User: A loop proline, close to a pair of helical leucines, marks this site on 50S ribosomal protein L18 from flowering plants (Mesangiospermae). The binder is an antibody Fv.

Target: MVIPPPVRAPRVTQFLKPYVLKMHFTNQYVNAQVTHSPTATVASAASSQEKALRSTMENTRDVAAAAKIGKILGERLLLKDIPAVTVFLNRNQKYHGKVKAVIDSLREVGIKII

Starting design: VH: QVQLQQSDAELVKPGASVKISCKASGYDIADYYMHWAKQKPEQGLEWIGYIHLKYDLDKYNEKFKGKATLTADKSSSTAYMQLNSLTSEDSAVYFCKRGYLSHWGQGTTLTVSS VL: DIQMTQSPASLSVSVGETVTITCRASENIYGILAWYQQKQGKSPQLLVYAADKLYDGVPSRFSGSGSGTQYSLKINSLQSEDFGSYYCQHVSNGEVTFGGGTRLEIK

The two are predicted to dock like this:
Amino acid sequence: MVIPPPVRAPRVTQFLKPYVLKMHFTNQYVNAQVTHSPTATVASAASSQEKALRSTMENTRDVAAAAKIGKILGERLLLKDIPAVTVFLNRNQKYHGKVKAVIDSLREVGIKII
Amino acid sequence: QVQLQQSDAELVKPGASVKISCKASGYDIADYYMHWAKQKPEQGLEWIGYIHLKYDLDKYNEKFKGKATLTADKSSSTAYMQLNSLTSEDSAVYFCKRGYLSHWGQGTTLTVSS
Amino acid sequence: DIQMTQSPASLSVSVGETVTITCRASENIYGILAWYQQKQGKSPQLLVYAADKLYDGVPSRFSGSGSGTQYSLKINSLQSEDFGSYYCQHVSNGEVTFGGGTRLEIK
């Protein structure tokens, strides 16, 4: 059974759940970033555009790339002692495909999805 | 100032159990990972595992499953590691550590001797 | 299952010299690597994180570099307080792996 991702967080909860995952998928690349809502800053990010990551990928935009980006982002979050994120889904994003791959990889690394 | 104060050195007999404590000050122990590591004399560091109280997370190095049990108590701001069925191979200095990067306790020396 | 191979295991040098310590990973670790200093009888202290970022309060004579599978810690103009042991650390799938260590001794 697949757990559906959370709906868009209300603005009033930004200080209780300050770390928000946002994902952007282009025709060429997978991008994922976690922002710290109270300060409007990027806490961590990972992208298949990065030279070190791109050279290890046959395809920089598919589901496998998304899984790798999720894993790398998750590990970067752990190094900043960020154990949990909420997920912001655009209206065109659902919990399947690349979205699912990023989220599932974060969970496997040990990031809690709240 | 973040500080981790560990319990005093222990001298114990083979087959016994011991519980090493790590009292945290300067922050809320529930908000961060608490890691534990082992260092035998003249040898390197070995990761044991972590807990995270707020999100009910834990993870253990496979080598230490069944040997070590990690707990923590928010009200006393103290993390604990219990080591069971002690042998001479368990003689080492044990460290607690906040998060993945910084803030180590001073270490607790365990000597297992008949 | 990532193996971290740290070299050299020990090194004898004089104050004022420049030292380079290396860690090699069995596969690409994407810069997810830290360096610690441990003086005898003390706990480890963070020097460098994310391969090349200097931790607050660490002297600028320390620097980290590397990418892919190969990473280095450099100590320029060694000071007497720099003697001790050095460890690299990698994190993967929430698990921590330490390198075998390098003991830096006075010549």
């Amino acid at each position: 059974m697949v757990i559906p991702p959370p709906v868009r967080a209300p603005r009033v909860t930004q200080f209780l759940k300050p770390y928000v995952l946002k994902m952007h998928f282009t025709n060429q690349y997978v991008n994922a970033q976690v922002t710290h809502s109270p300060t409007a800053t990027v806490a961590s990010a990972a992208s298949s555009q990065e030279k070190a990551l791109r050279s290890t990928m046959e395809n920089t935009r598919d589901v496998a790339a998304a899984a790798k980006i999720g894993k790398i982002l998750g590990e970067r979050l752990l190094l900043k002692d960020i154990p949990a994120v909420t997920v912001f889904l655009n209206r065109n994003q659902k919990y399947h495909g690349k979205v699912k791959a990023v989220i599932d990889s974060l969970r496997e690394v040990g990031i809690k999805i709240i | 100032q973040v500080q981790l104060q560990q319990s005093d050195a222990e001298l114990v007999k083979p087959g016994a159990s011991v519980k090493i404590s790590c009292k945290a000050s300067g922050y809320d122990i529930a908000d961060y990972y608490m890691h534990w590591a082992k260092q035998k004399p003249e040898q390197g560091l070995e990761w044991i595992g972590y807990i995270h109280l707020k999100y009910d997370l834990d993870k253990y190095n496979e080598k230490f499953k069944g040997k070590a049990t990690l707990t923590a108590d928010k009200s006393s701001s103290t993390a604990y590691m219990q080591l069971n069925s002690l042998t001479s191979e368990d003689s080492a200095v044990y460290f607690c550590k906040r998060g993945y990067l910084s803030h180590w306790g001073q270490g607790t020396t365990l000597t297992v001797s008949s | 299952d990532i193996q971290m191979t740290q070299s050299p295991a020990s090194l004898s040098v004089s104050v004022g010299e420049t030292v380079t310590i290396t860690c090699r990973a069995s596969e690409n670790i994407y810069g997810i690597l830290a360096w610690y200093q441990q003086k005898q009888g003390k706990s480890p202290q963070l020097l460098v994180y994310a391969a090349d970022k200097l931790y607050d309060g660490v002297p600028s004579r320390f620097s980290g570099s590397g990418s892919g599978t190969q990473y280095s810690l450099k100590i320029n103009s060694l000071q007497s307080e720099d003697f001790g042991s050095y460890y690299c650390q990698h994190v993967s799938n929430g698990e921590v792996t330490f390198g075998g260590g390098t003991r830096l001794e006075i010549k």

How do they meet?

Advisor: All structures and binding outcomes here are computed predictions, not measurements. Numbering is sequential along each chain; binder residues are labelled heavy or light, and unlabelled residues are the target's.

Heavy Y33, H52 and Y55 surround the proline, P83, and heavy Y32 rests against D81. Heavy Y33 and Y100 cover L78, while heavy L101, light I32 and light V91 meet L79. Light Y30 lies on L53, T56 and I72, and the third light-chain loop hydrogen-bonds to K71 and E75. Each round is compared with the parent, the best design so far.

User: What does light N93D do?

Advisor: Light N93D is disfavored by the calculation. The asparagine's hydrogen bond to K71 becomes a salt bridge, and the backbone bond to E75 stays. However, the new carboxylate sits near that of E75, and their repulsion may outweigh the gain.

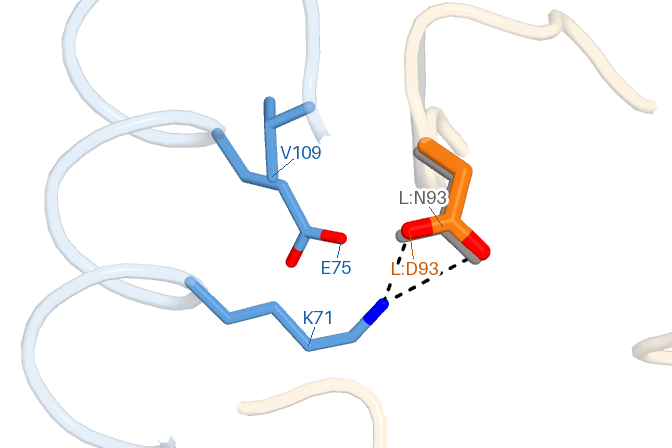
Light N93D beside target K71, E75 and V109, with the old side chain gray, the new one orange and target residues blue. Dashes in these pictures mark polar contacts in a single prediction; a bond that most other predictions lack is treated as absent in the text.

User: And heavy D31N + light S92N + light N93L?

Advisor: This combination is superior by the score and becomes the parent. Light position 92 trades a hydrogen bond to E75 for one to K71. Light position 93 gives up its own bond to K71 and packs against K71 and E108, probably along their carbon stems, while keeping its backbone bond to E75. Heavy position 31 has no lasting contact before or after. No single change can be given the credit.

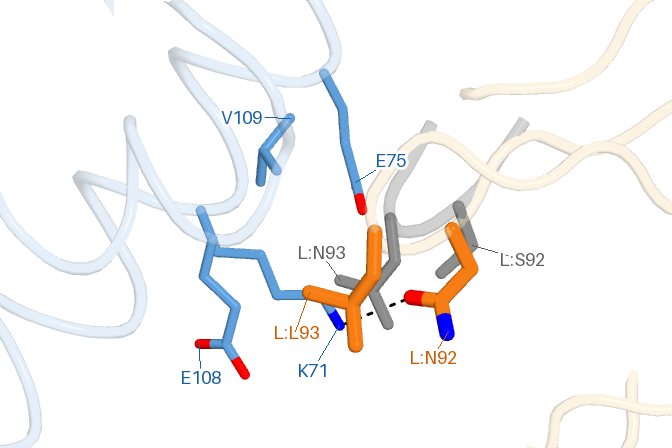
Light S92N + N93L with target K71, E75, E108 and V109.

User: What about light G94V?

Advisor: The calculation disfavors light G94V. Glycine forms a backbone-to-backbone hydrogen bond with V109, whereas valine touches L16 in a different binding pose. A branched side chain may not suit the close approach that bond requires.

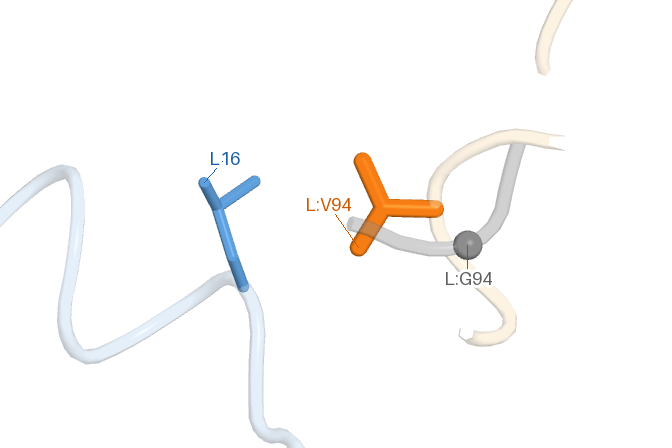
Light G94V near target L16, with the old binder overlaid on the new pose.

User: How does heavy Y55L fare?

Advisor: Heavy Y55L is far inferior by the score. The tyrosine, in the second heavy-chain loop, spans P83, A84, K112 and I114; with leucine, the antibody cannot be placed reliably. Being hydrophobic is apparently not enough here.

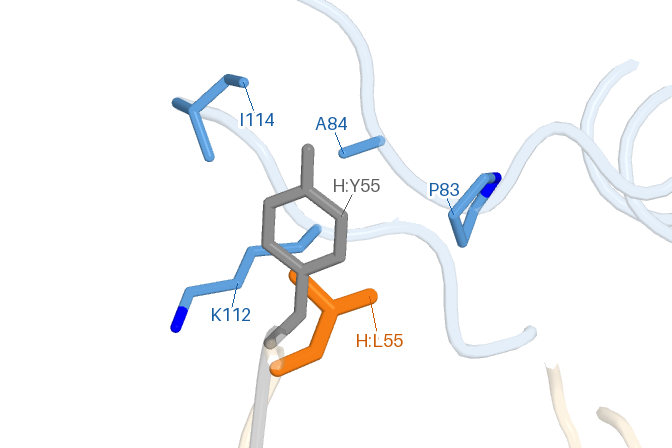
Heavy Y55L with target P83, A84, K112 and I114.

User: And heavy Y100R, in the third heavy-chain loop?

Advisor: Heavy Y100R is strongly disfavored. Tyrosine lies on L78, but arginine reaches S55 and E58 and forms hydrogen bonds there. The pose shifts, separating heavy Y32 from D81, heavy L101 from L79 and light Y30 from T56. The new polar contacts seem a poor exchange for that packing.

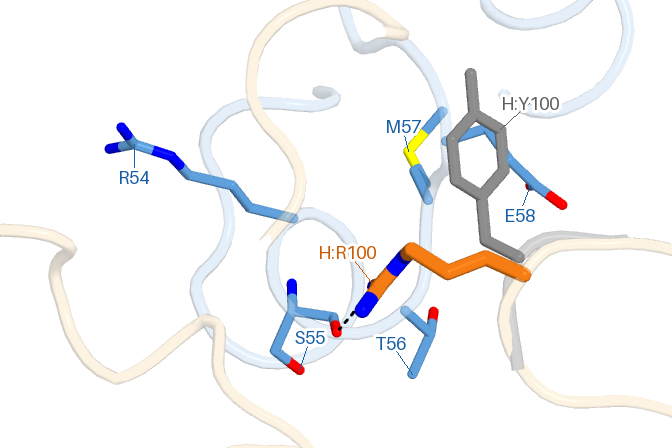
Heavy Y100R with target R54 through E58, the old binder overlaid on the new pose.

User: What happens with heavy Y55F + Y100T + L101S?

Advisor: By the score, this trio is far inferior, and it yields no dependable pose. The parent's residues cover the P83 patch, L78 and L79, respectively. Putting small polar side chains opposite both leucines plausibly hurts, but the effect of heavy Y55F cannot be separated out.

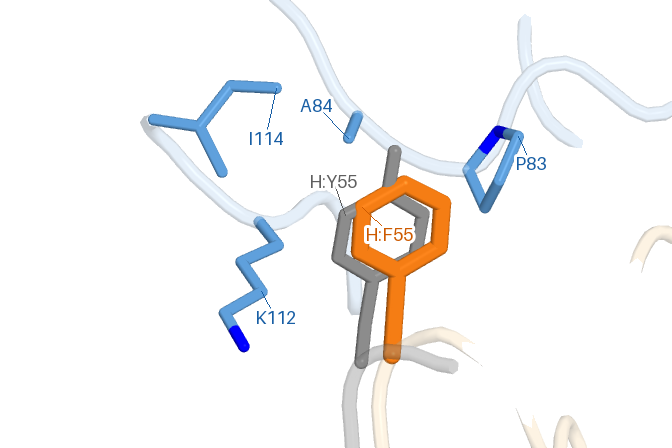
Heavy Y55F with target P83, A84, K112 and I114.

User: And heavy Y33W + light N92Y + light G94F?

Advisor: The calculation strongly disfavors these changes, and the antibody docks differently. Heavy position 33 leaves L78 and P83 and only grazes Y19. Light position 92 abandons K71 for P83, A84 and I114, while light position 94 exchanges its V109 bond for packing on F15 and L16. Together, the larger rings may not fit the original arrangement.

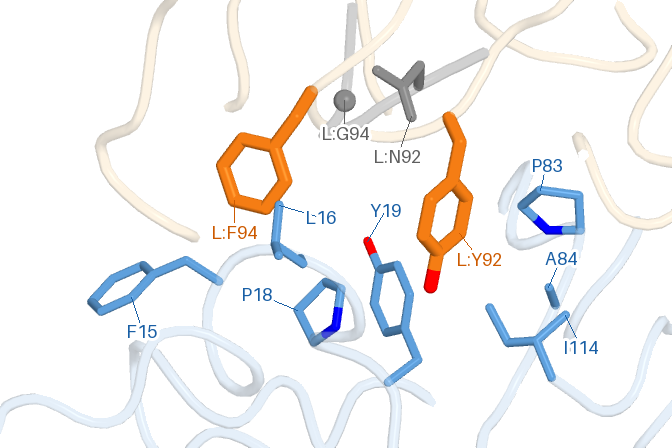
Light N92Y + G94F with target F15, L16, P83, A84 and I114, the old binder overlaid on the new pose.

User: What does heavy Y55R give?

Advisor: Heavy Y55R scores as far inferior, leaving the pose uncertain. A flexible, positive side chain probably replaces the ring poorly on P83, A84 and I114, especially beside the positive K112.

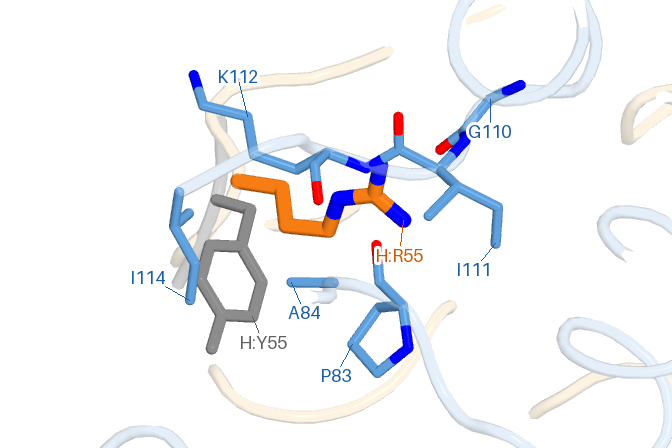
Heavy Y55R overlaid on the earlier pose, near target P83, A84, K112 and I114.

User: And heavy Y55G?

Advisor: Heavy Y55G is also heavily disfavored, with no reliable placement. Glycine removes the whole side chain covering this patch and may loosen the loop. Alongside leucine and arginine, it suggests that the broad ring matters.

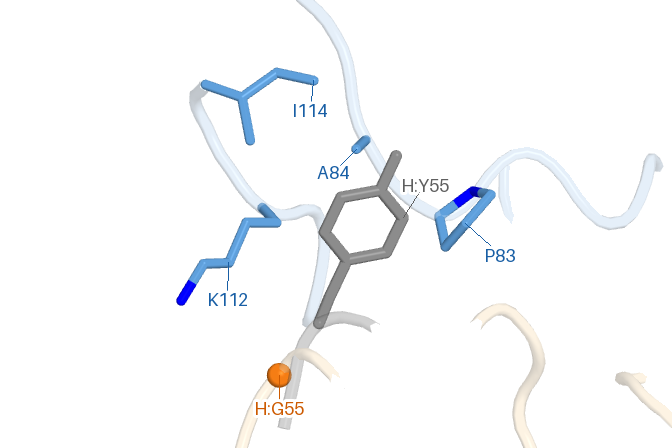
Heavy Y55G with target P83, A84, K112 and I114.

User: How about heavy Y100E?

Advisor: Heavy Y100E is inferior by a wide margin. Glutamate still touches L78, so the contacts alone do not explain it. One possibility is the cost of holding a charge against a hydrophobic surface.

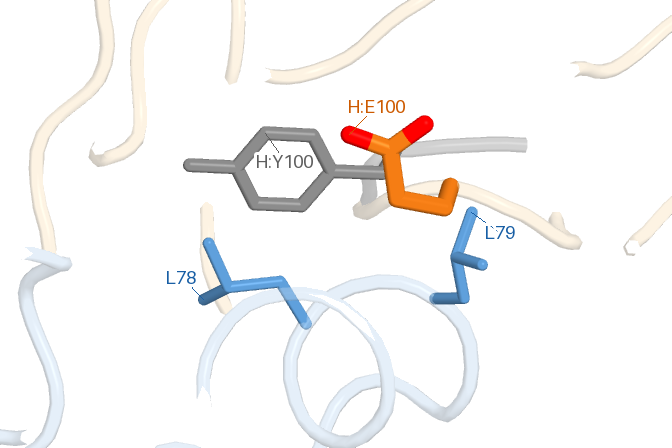
Heavy Y100E with target L78 and L79.

User: What of heavy H52V + light Y30K + light I32V?

Advisor: This set is strongly disfavored by the calculation and has no trustworthy pose. In the parent, heavy H52 meets P83, light I32 meets E75, and light Y30 covers L53, T56 and I72 while hydrogen-bonding to K68. The valines offer less surface and lysine might repel K68, but the blame cannot be divided.

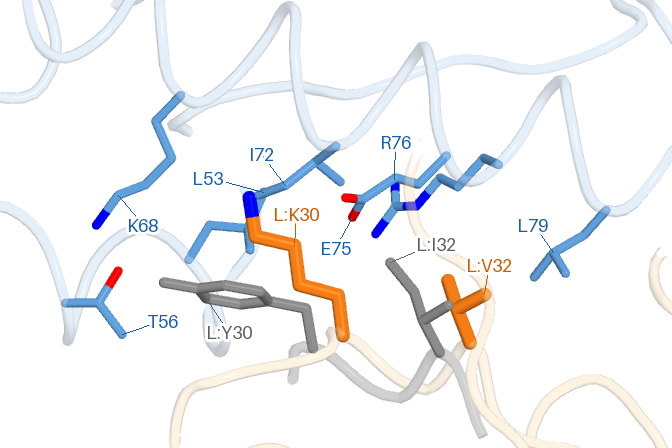
Light Y30K + I32V overlaid on the earlier pose, near target L53, T56, K68, I72 and E75.

User: And heavy L101M?

Advisor: Heavy L101M comes out inferior by the score. Both side chains rest on L79, and heavy Y100 even gains a backbone hydrogen bond to D81, so the contacts leave the result unexplained.

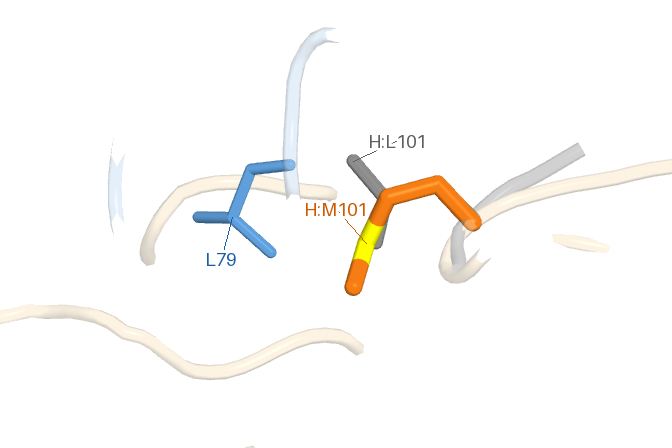
Heavy L101M with target L79.

User: What does heavy H52Y do?

Advisor: The calculation favors heavy H52Y, and it joins the parent. Like histidine, tyrosine lies against P83, but its neighbors adjust. Heavy Y33 takes over the D81 contact from heavy Y32, and backbone hydrogen bonds appear between heavy Y55 and K112 and between heavy Y100 and D81. The larger ring may seat these loops better.

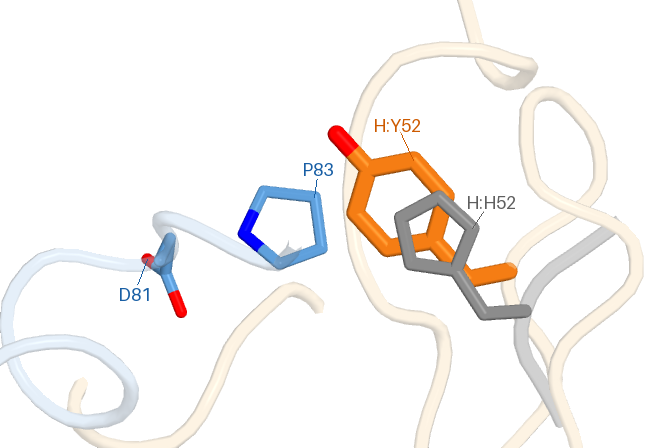
Heavy H52Y with target D81 and P83.

User: And light L33I + N92S + L93D?

Advisor: These changes are far inferior by the score. Light position 92 switches its hydrogen bond from K71 to E75. Light position 93 loses its packing on K71, E108 and V109 and its backbone bond to E75, and puts a negative charge beside E75. Light position 33 has no stable contact either way. The pose shifts, costing heavy Y55 its P83 contact and K112 bond, and heavy L57 its K112 contact. Repulsion would fit the earlier aspartate result, though this round does not isolate it.

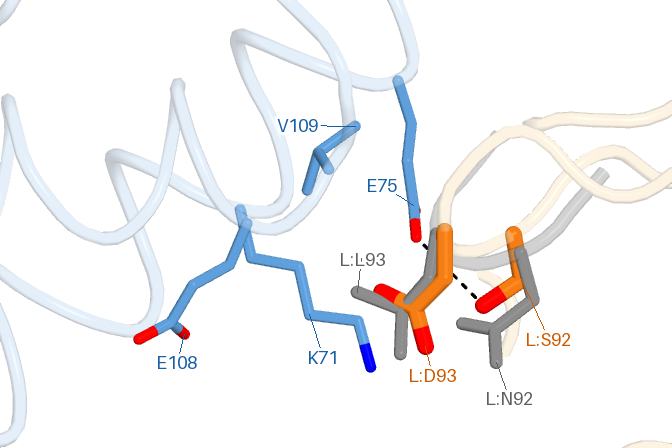
Light N92S + L93D with target K71, E75, E108 and V109.

User: How does heavy Y100F fare?

Advisor: Heavy Y100F is superior by the score and is carried forward. Phenylalanine keeps the packing on L78 and L79 and the backbone bond to D81, although heavy Y33 loses touch with L78. No new contact explains the gain; a ring without a hydroxyl may simply suit the leucines better.

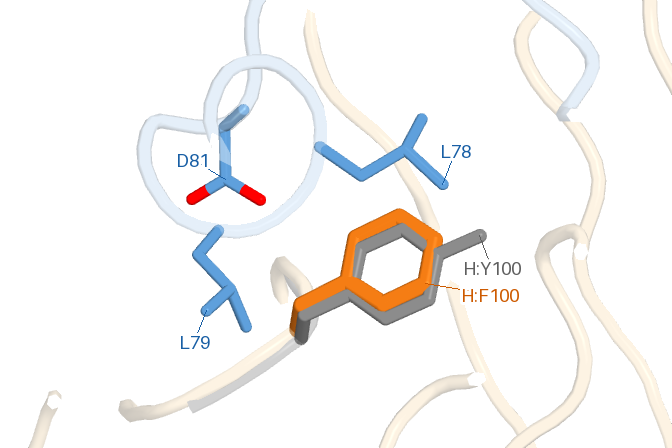
Heavy Y100F with target L78, L79 and D81.

User: What about heavy L101F + light N28D + light G94I?

Advisor: The calculation heavily disfavors this combination and gives no reliable pose. In the parent, heavy L101 sits on L79, light N28 just brushes T56, and light G94 bonds to the V109 backbone. Single changes at heavy 101 and light 94 are already disfavored, so either position could contribute.

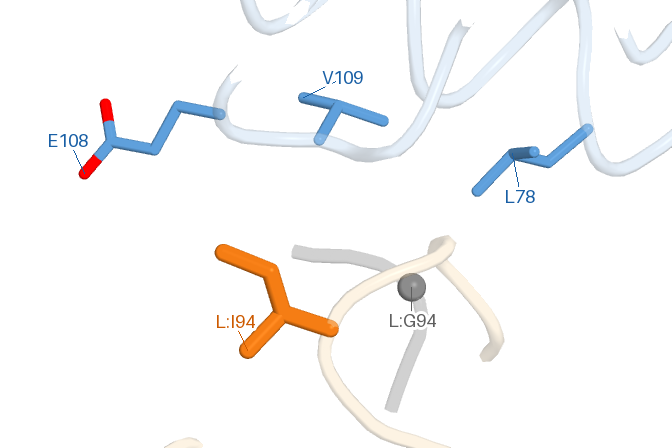
Light G94I overlaid on the earlier pose, near target L78, E108 and V109.

User: And heavy L57F + light V91A + light N92A?

Advisor: That set is far inferior by the score, and its placement is uncertain. The parent's heavy L57 leans on K112, light V91 skims E75, L78 and L79, and light N92 hydrogen-bonds to K71. Alanine cannot make that side-chain bond, and added bulk near K112 or lost support near the leucines could also matter.

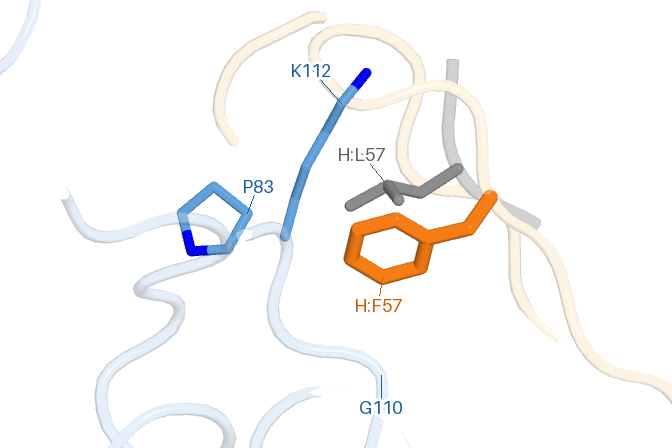
Heavy L57F overlaid on the earlier pose, near target P83, G110 and K112.

User: Which design is best overall, and what does this target want?

Advisor: The best carries heavy D31N + H52Y + Y100F and light S92N + N93L. It is far superior to the start by the score, with a confidently predicted interface.

Final design: VH: QVQLQQSDAELVKPGASVKISCKASGYDIANYYMHWAKQKPEQGLEWIGYIYLKYDLDKYNEKFKGKATLTADKSSSTAYMQLNSLTSEDSAVYFCKRGFLSHWGQGTTLTVSS VL: DIQMTQSPASLSVSVGETVTITCRASENIYGILAWYQQKQGKSPQLLVYAADKLYDGVPSRFSGSGSGTQYSLKINSLQSEDFGSYYCQHVNLGEVTFGGGTRLEIK

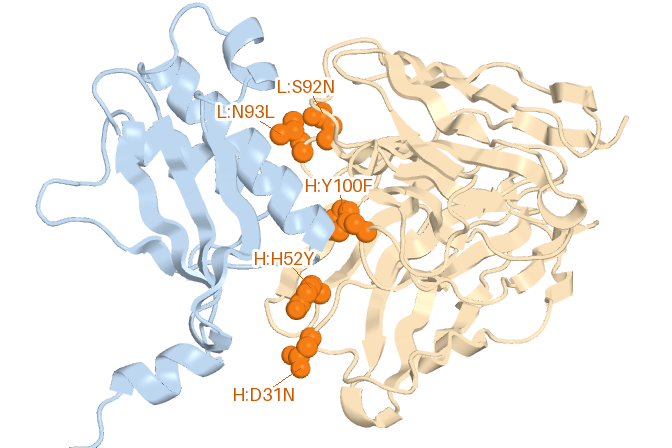
The final complex, with the target pale blue, the binder pale orange and side chains that differ from the start as orange spheres.

The predictions favor aromatic rings around target P83: tyrosines at heavy 33, 52 and 55, with heavy Y55 extending across A84, K112 and I114. Against L78 and L79, they prefer phenylalanine at heavy 100 and leucine at heavy 101.

They also favor glycine at light 94, bonded to the V109 backbone. Asparagine at light 92 bonds to K71, leucine at light 93 covers K71, E108 and V109, and tyrosine at light 30 lies on L53, T56 and I72. These three preferences, like that at heavy 33, rest on combined changes.

The predictions argue against charge at heavy 100, aspartate at light 93 beside E75, nonaromatic replacements at heavy 55 and bulk at light 94. A new salt bridge or hydrogen bond does not by itself improve predicted binding; the favored changes preserve the pose and refine the contacts within it.